# Design review: a nanobody against an AidA/PixA family protein

The target was an AidA/PixA family protein from Xenorhabdus.

Target sequence: MNSNFKLFIALDLDKIISGNHLFNSPESPKISPSNLVHMLYLDEKENKLIDKGGEVLTLENVNRGDSIYWSVITLPNYKSYFTAVLEKYIKVGKETQIISIPDLNVKTVTIPYIRNDDDREVEKSKIKNNYWVSEVRSVGDVHSQEYQGMFSVYNNEGTRLGYSNFTHRLILNSPKQNP

Starting nanobody sequence: QVQLVESGGGLVQAGGSLRLSCAVSGRTSIVATIGWFRQAPGKEREFVAGINLYTDRTYVADSAKGRFTISRDNAKNSVYLQMDSLKPEDTALYYCAAARGILGEEEFRPSNFDYWGQGTQVTVSS

Predicted structure:
């Protein structure tokens, strides 16, 4: 049956901010360097987390009809607590689409947390979680496509500080056939 | 929700110095960028200097490079414009402005600033 690939886009927001990679005017766009935007997925065969860096993400053992899910996570400075939202994830250029147009999904989920250091009781809150979904359309001869994501960055008060972009190339390799 | 009050303007001879202050009050946590602008009679408001409050990165307009320095004092919620080697063409009403977002050097335009002070007059005599 079809497989589900789960990816995480990990943003180093402290360095994105200190490196001056945010913008607020559409005519002055900026791109965050690839070493500050990590593409992470769990390698099922090796049972370990893979970080391919920010420029190229290669998925192995992919079949047409498989689903790709991805979410943004952040590496906050616990003094600043910067957060981010992925607002767009689109194909770049006129190359043939290898996945369906990424579709934003918003789902209410219940998140547990330890309410204080005193009794360490677990409480729960509902939040809206964002994730993006695409279906694999092509592998083999046509299996590579460039994508661009745009995310917005917020401070601990919920004020939007600006936007940034990242680009990467997605490569989808079909399963190896038996020799 | 943010108030800006400029001070430190005045009359000075060419070659002299002045230090302008911008006191920031109200909900200061939403302010990410402070800029100084100036407007001479019959001219449009122009960018002078700006500072990113998250990194202390500063920006100075070409007309002021080497002569003006922007800095801040977090304890007093104040931003300063040190103006040295003043010229008669520096004569203008100087405004302090605040933006909610972090602005890059190509984004220091009046339209990108959300809050403005009343201005302080700087007059440089020849």
């Amino acid at each position: 049956m079809n497989s589900n690939f789960k990816l995480f886009i990990a943003l180093d927001l402290d360095k994105i901010i200190s490196g001056n990679h945010l913008f607020n005017s559409p005519e002055s766009p900026k791109i965050s360097p690839s070493n500050l935007v990590h593409m992470l997925y769990l390698d099922e065969k090796e049972n370990k987390l893979i970080d391919k860096g920010g420029e190229v993400l290669t998925l192995e053992n992919v079949n047409r009809g498989d689903s790709i899910y991805w979410s943004v996570i952040t590496l906050p400075n616990y003094k600043s607590y910067f957060t981010a939202v992925l607002e767009k994830y689109i194909k770049v250029g006129k190359e043939t689409q290898i996945i369906s147009i990424p579709d934003l999904n918003v789902k209410t989920v219940t998140i547990p947390y330890i309410r204080n250091d005193d009794d360490r009781e677990v409480e729960k809150s509902k939040i809206k979680n964002n994730y993006w979904v695409s279906e694999v359309r092509s592998v083999g001869d046509v299996h590579s496509q460039e994508y661009q994501g745009m995310f917005s960055v917020y401070n601990n008060e919920g004020t939007r500080l600006g936007y940034s972009n990242f680009t990467h190339r997605l490569i989808l390799n079909s399963p190896k056939q038996n020799p | 929700q943010v108030q800006l009050v400029e001070s430190g303007g005045g009359l000075v001879q060419a070659g002299g110095s002045l230090r302008l202050s911008c006191a920031v009050s109200g909900r200061t946590s939403i302010v990410a960028t402070i800029g100084w602008f100036r407007q001479a009679p019959g001219k449009e408001r122009e960018f002078v200097a700006g500072i990113n409050l998250y990194t202390d990165r500063t920006y100075v307009a070409d007309s002021a490079k080497g002569r003006f320095t922007i800095s801040r004092d977090n304890a007093k919620n104040s931003v300063y414009l040190q103006m040295d080697s003043l010229k008669p063409e520096d004569t203008a009403l100087y405004y302090c402005a605040a933006a909610r977002g972090i602005l890059g050097e190509e984004e220091f335009r009046p339209s990108n600033f959300d809050y403005w002070g009343q201005g302080t007059q700087v007059t440089v005599s020849s």

All structures and binding outcomes here were computational predictions, and none was measured.

## The CDR2 contacts and neighbouring loops

Step 1 made A32V and Y54L, and the predicted interface was far less stable than that of its parent, the starting design. In CDR2, Tyr54 had packed against target Phe82 and Leu161 and hydrogen-bonded to Asn155, while CDR1 Ala32 only grazed target Leu161. The variant had no reliable pose. Losing the ring and hydroxyl was a plausible cause, though neither edit was tried alone.

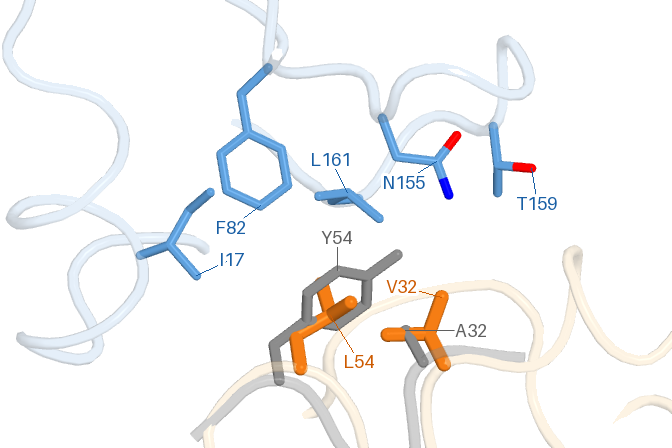
Y54L and A32V beside target Phe82, Asn155 and Leu161, with old side chains gray, new ones orange and target residues blue. Throughout, dashed lines are the polar contacts of just the one model drawn; the text goes by what most predictions agree on, which may be fewer bonds.

Step 2 combined R57N and G101M, giving a weaker predicted binder than the parent. Binder Arg57 had hydrogen-bonded to the target's Ser18 backbone and rested against Asn20, while CDR3 Gly101 lightly touched target Asn24, Arg160 and Leu161. The variant could not be placed with confidence, leaving the cause open.

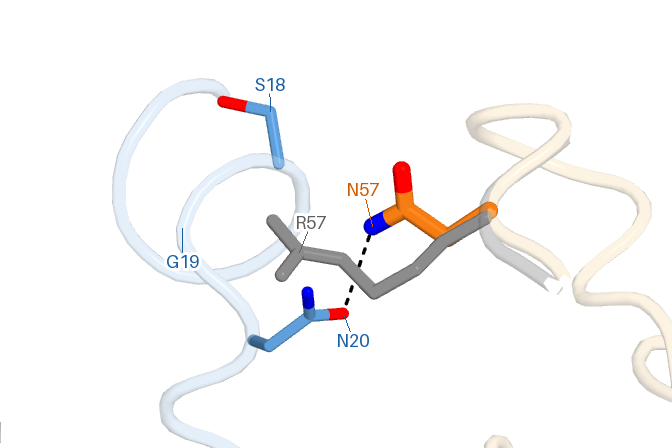
R57N beside target Ser18, Gly19 and Asn20.

Step 3 introduced G101F and G104D, and modelled binding deteriorated sharply. Both glycines had made only marginal contact, Gly104 with target Lys30. No dependable pose emerged, but the added side chains may have crowded or reshaped CDR3.

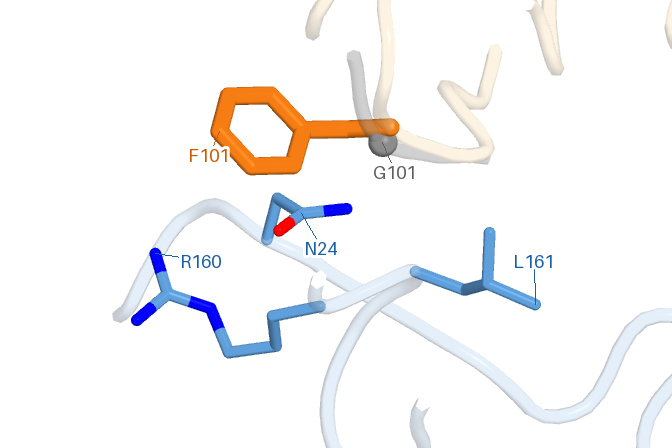
G101F beside target Asn24, Arg160 and Leu161.

## Around target Thr159, Phe82 and Asn20

Step 4 made R100H, and the computed interface was more stable. Binder Arg100 had skimmed target Thr159, Arg160 and Leu161, whereas histidine packed against Thr159. A compact ring probably settled there more readily than a long, flexible chain. Although binder Arg57 lost its hydrogen bond to target Ser18, this variant became the parent.

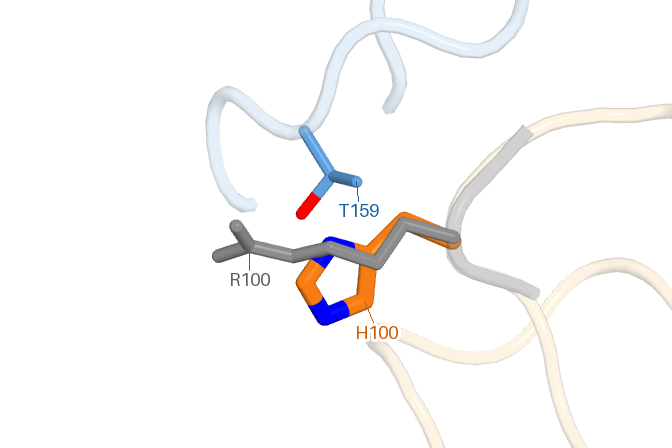
R100H beside target Thr159.

Step 5 paired Y54N with R109Q, and the variant was predicted to bind far more weakly than the parent. The edits removed the ring lying against target Phe82 and Leu161 and the charge that formed a salt bridge with target Glu27. Either loss could have mattered, and the new contacts were uncertain.

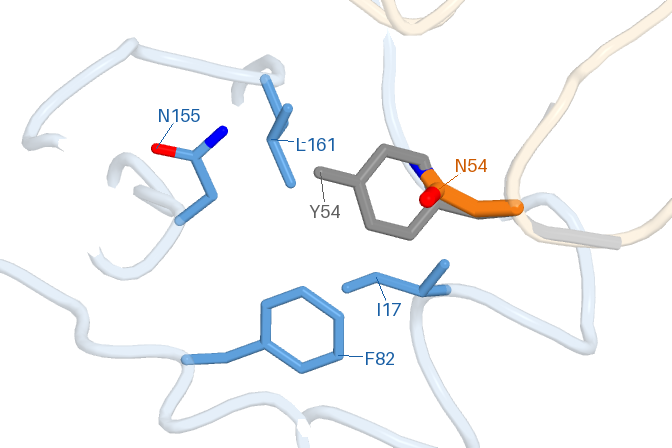
Y54N, laid onto the parent's pose, near target Phe82, Asn155 and Leu161.

Step 6 made R57T and the reversion H100R, and predicted binding deteriorated. Binder Thr57 hydrogen-bonded to target Asn20 where arginine had packed, and binder Asn52 also gained a bond to it. However, position 100 lost its packing on target Thr159, and the binder's Ser29 backbone lost its bond to target Asn155. Step 4 suggested that the reversion contributed.

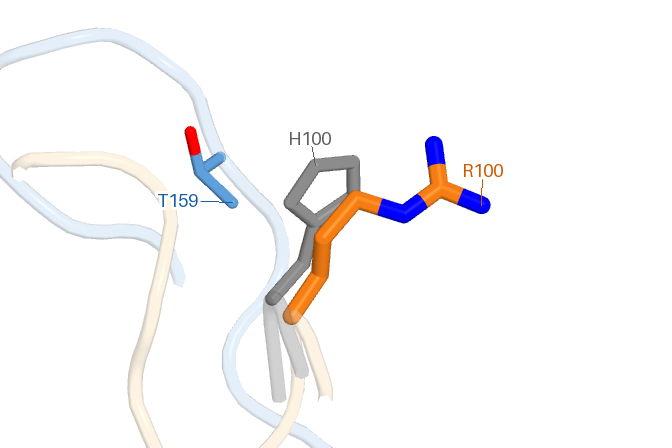
H100R beside target Thr159.

## CDR3 between target Asn24 and Leu161

Step 7 introduced I102T and L103F, leaving the modelled interface much less stable. Binder Ile102 had packed against target Leu161 and used its backbone to hydrogen-bond to Asn24 and the Leu161 backbone. Binder Leu103 had leaned on target Asn24. No trustworthy pose was found, but a smaller polar residue beside a bulkier ring may have unsettled this segment.

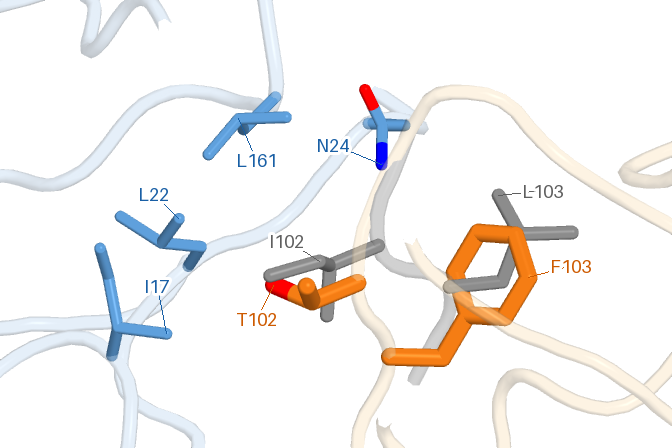
I102T and L103F among target Ile17, Leu22, Asn24 and Leu161.

Step 8 made G101N alone and gave a far weaker predicted binder. Where glycine had scarcely made contact, asparagine packed against target Asn24 and hydrogen-bonded to the Arg160 backbone, and binder Ile102 gained packing on target Leu22. These gains did not explain the result. The loop may have needed glycine's small size or backbone freedom.

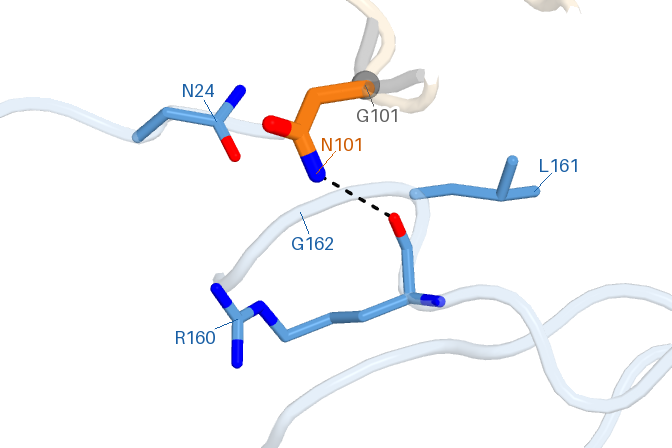
G101N beside target Asn24, Arg160, Leu161 and Gly162.

Step 9 combined G101Q and N112H, and computed binding fell steeply. Glutamine hydrogen-bonded to target Asn24 and packed against it and Leu161, while binder His112, like the parent's asparagine, only brushed target Ser25. The binder's Ser29 backbone lost its bond to target Asn155, perhaps because the added bulk shifted the fit.

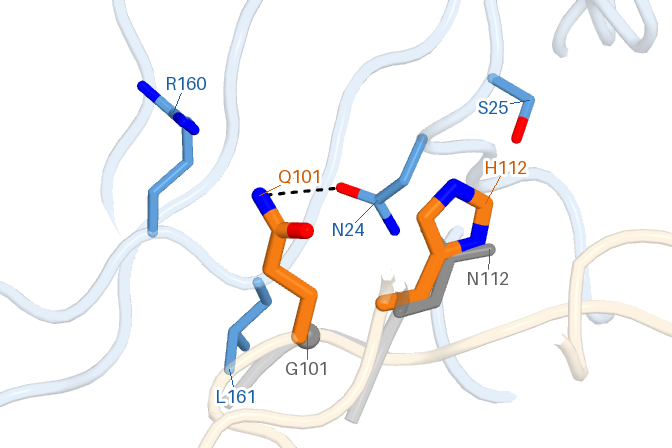
G101Q and N112H near target Asn24, Ser25, Arg160 and Leu161.

## The target loop around Ser25 and the CDR2 face

Step 10 made I30L and E107Y, and the interface was predicted to be far less stable. Binder Ile30 had only grazed target Thr159. Binder Glu107 had packed along target Phe23, Asn24 and Ser25, hydrogen-bonding to the Asn24 and Ser25 backbones and the Ser25 side chain. The variant's pose was unresolved, but tyrosine seemed a poor substitute for a carboxylate accepting bonds from backbone amides.

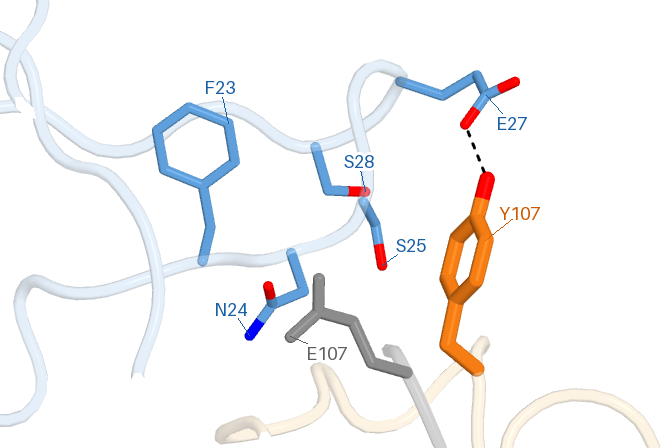
E107Y beside target Phe23, Asn24, Ser25, Glu27 and Ser28.

Step 11 paired Y54F with G101E, producing a much weaker modelled binder than the parent. Phenylalanine lacked the hydroxyl that had bonded to target Asn155, and glutamate put bulk and charge at binder position 101. With no reliable pose and both edits present, the hydroxyl's value remained unknown.

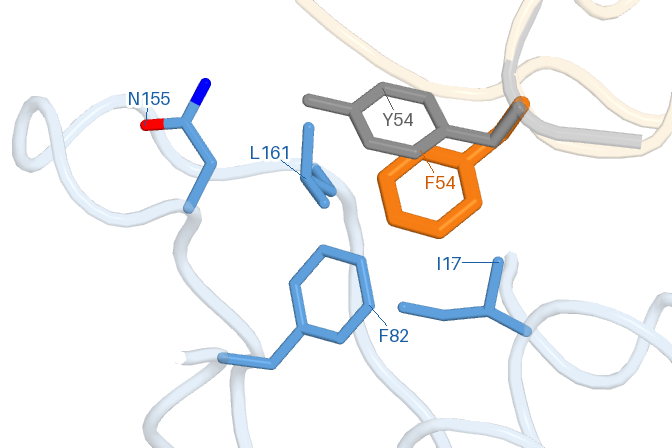
Y54F, laid onto the parent's pose, near target Phe82, Asn155 and Leu161.

Step 12 made R57W, and predicted binding remained comparable. Arginine had packed against target Asn20, whereas tryptophan merely brushed Ser18 and Asn20, suggesting that this packing contributed little. The edit was not kept.

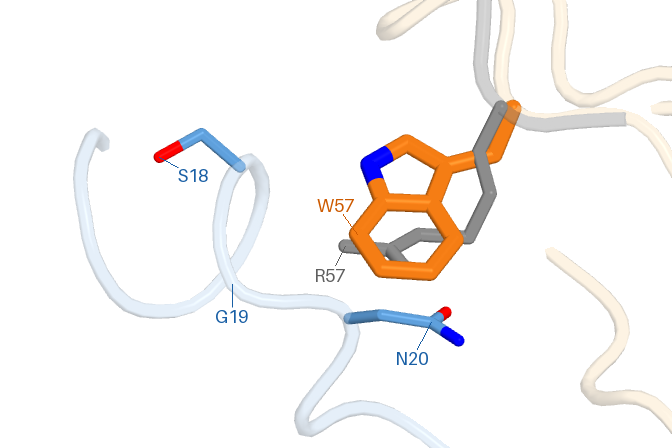
R57W beside target Ser18, Gly19 and Asn20.

Step 13 introduced N52L and G104N, and the modelled interface was more stable. Binder position 52 went from no steady contact to a light touch on target Asn20. Where glycine had only skimmed target Lys30, Asn104 packed against it and hydrogen-bonded to the target's Leu22 and Ser28 backbones.

Elsewhere, binder Glu105 gained a salt bridge with target Lys30, Ile102 packed against target Leu22, and Arg57 regained its bond to target Ser18, while Glu107 lost its bond to the target's Ser25 side chain. An amide suits exposed backbone, so Asn104 plausibly helped, but neither edit was isolated. Both joined R100H in the new parent.

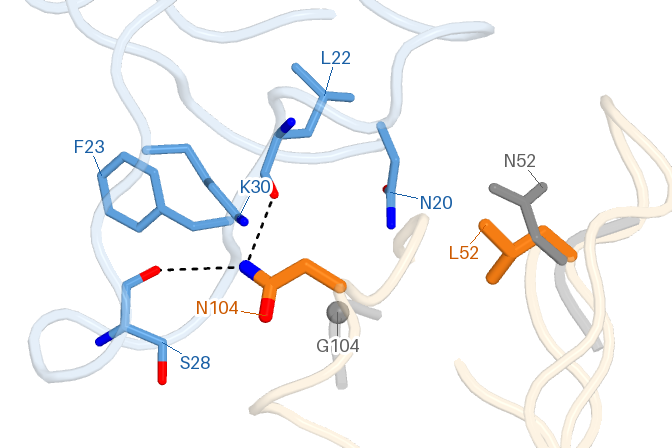
G104N and N52L near target Asn20, Leu22, Ser28 and Lys30.

Step 14 combined L103H and E107R, and the variant was expected to bind far more weakly than this parent. Binder Leu103 had packed against target Asn24, and Glu107 had bonded to the target's Asn24 and Ser25 backbones. No convincing pose remained, possibly because arginine's side chain donates hydrogen bonds where glutamate had accepted them.

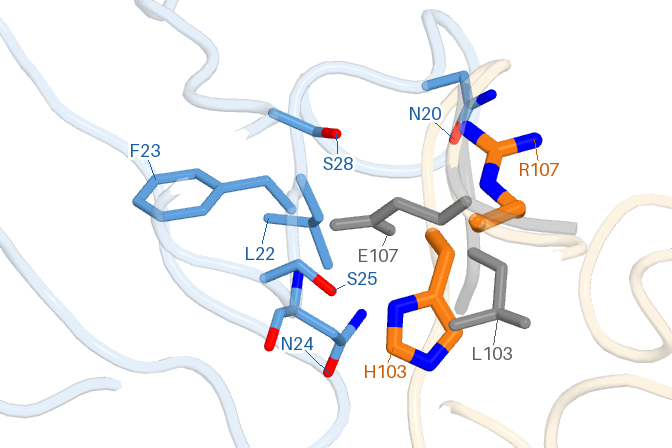
E107R and L103H, laid onto the parent's pose, near target Phe23, Asn24, Ser25 and Ser28.

## The target helix and the Leu161 patch

Step 15 made T55S and Y59P, and computed binding deteriorated. Binder Thr55 had packed against target Ile17, but serine, lacking the methyl group, only grazed Ser18. Proline lost the tyrosine's hydrogen bond to target Asn20 and may have strained the backbone. Binder Ser29 gained packing on target Glu157, but Glu105 lost its salt bridge with target Lys30.

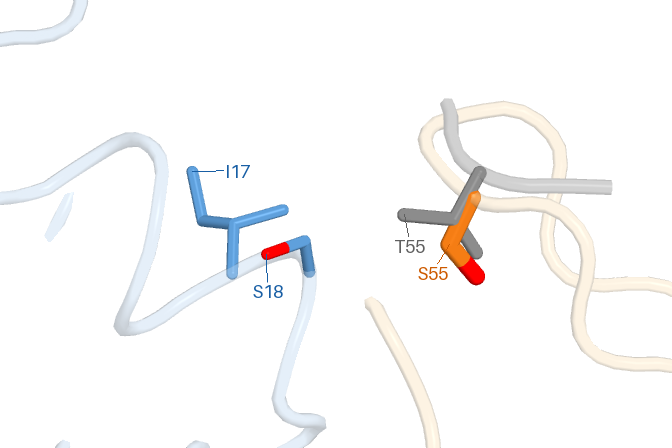
T55S beside target Ile17 and Ser18.

Step 16 made G101Y, and the predicted interface was far less stable. Tyrosine turned glycine's light contacts into packing against target Asn24 and Leu161, but binder Asn104 lost its bond to the target's Ser28 backbone. A side chain here may again have distorted CDR3.

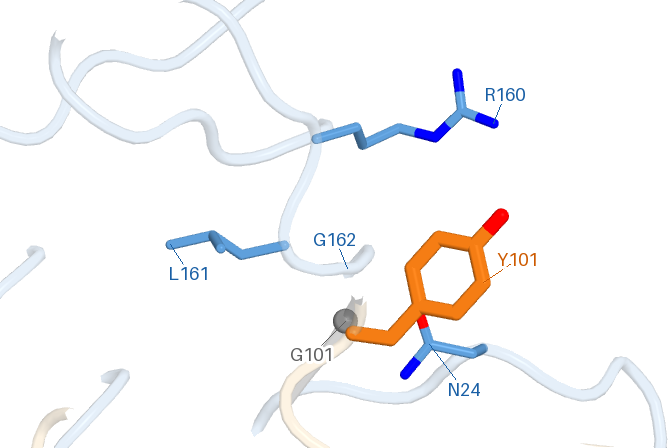
G101Y beside target Asn24, Arg160, Leu161 and Gly162.

## The whole interface

The best design came from step 13 and carried N52L, R100H and G104N. It had a confidently modelled interface and was predicted to bind far better than the starting design.

Final sequence: QVQLVESGGGLVQAGGSLRLSCAVSGRTSIVATIGWFRQAPGKEREFVAGILLYTDRTYVADSAKGRFTISRDNAKNSVYLQMDSLKPEDTALYYCAAAHGILNEEEFRPSNFDYWGQGTQVTVSS

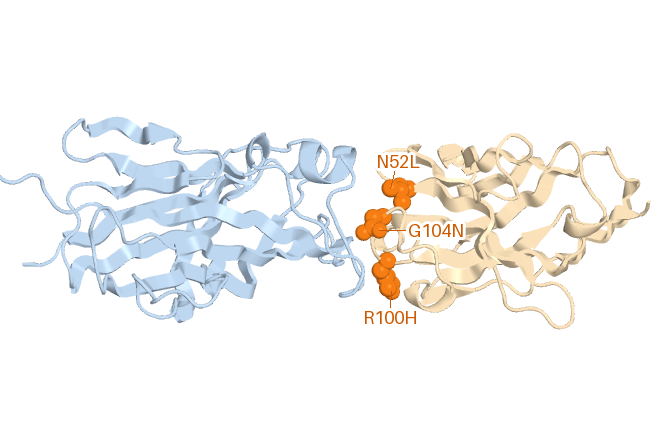
The final complex, with the target pale blue, the binder pale orange and side chains that differ from the start as orange spheres.

The predictions favored a CDR3 that hydrogen-bonded to the target's backbone, through an amide at binder position 104, a carboxylate at 107 and the main chain of Ile102. Aliphatic side chains at 102 and 103 supplied packing, and histidine was preferred to arginine at 100. Binder Glu105 and Arg109 complemented the charges of target Lys30 and Glu27. In CDR2, the favored design kept Tyr54 against target Phe82 and Leu161, Thr55 against target Ile17 and Tyr59 bonded to target Asn20, while position 57 tolerated tryptophan.

The clearest thing to avoid was replacing binder Gly101, since every variant that did so lost predicted binding, even when it gained contacts. The predictions also disfavored replacing binder Tyr54, Ile102, Leu103 or Glu107, although that evidence came only from paired edits.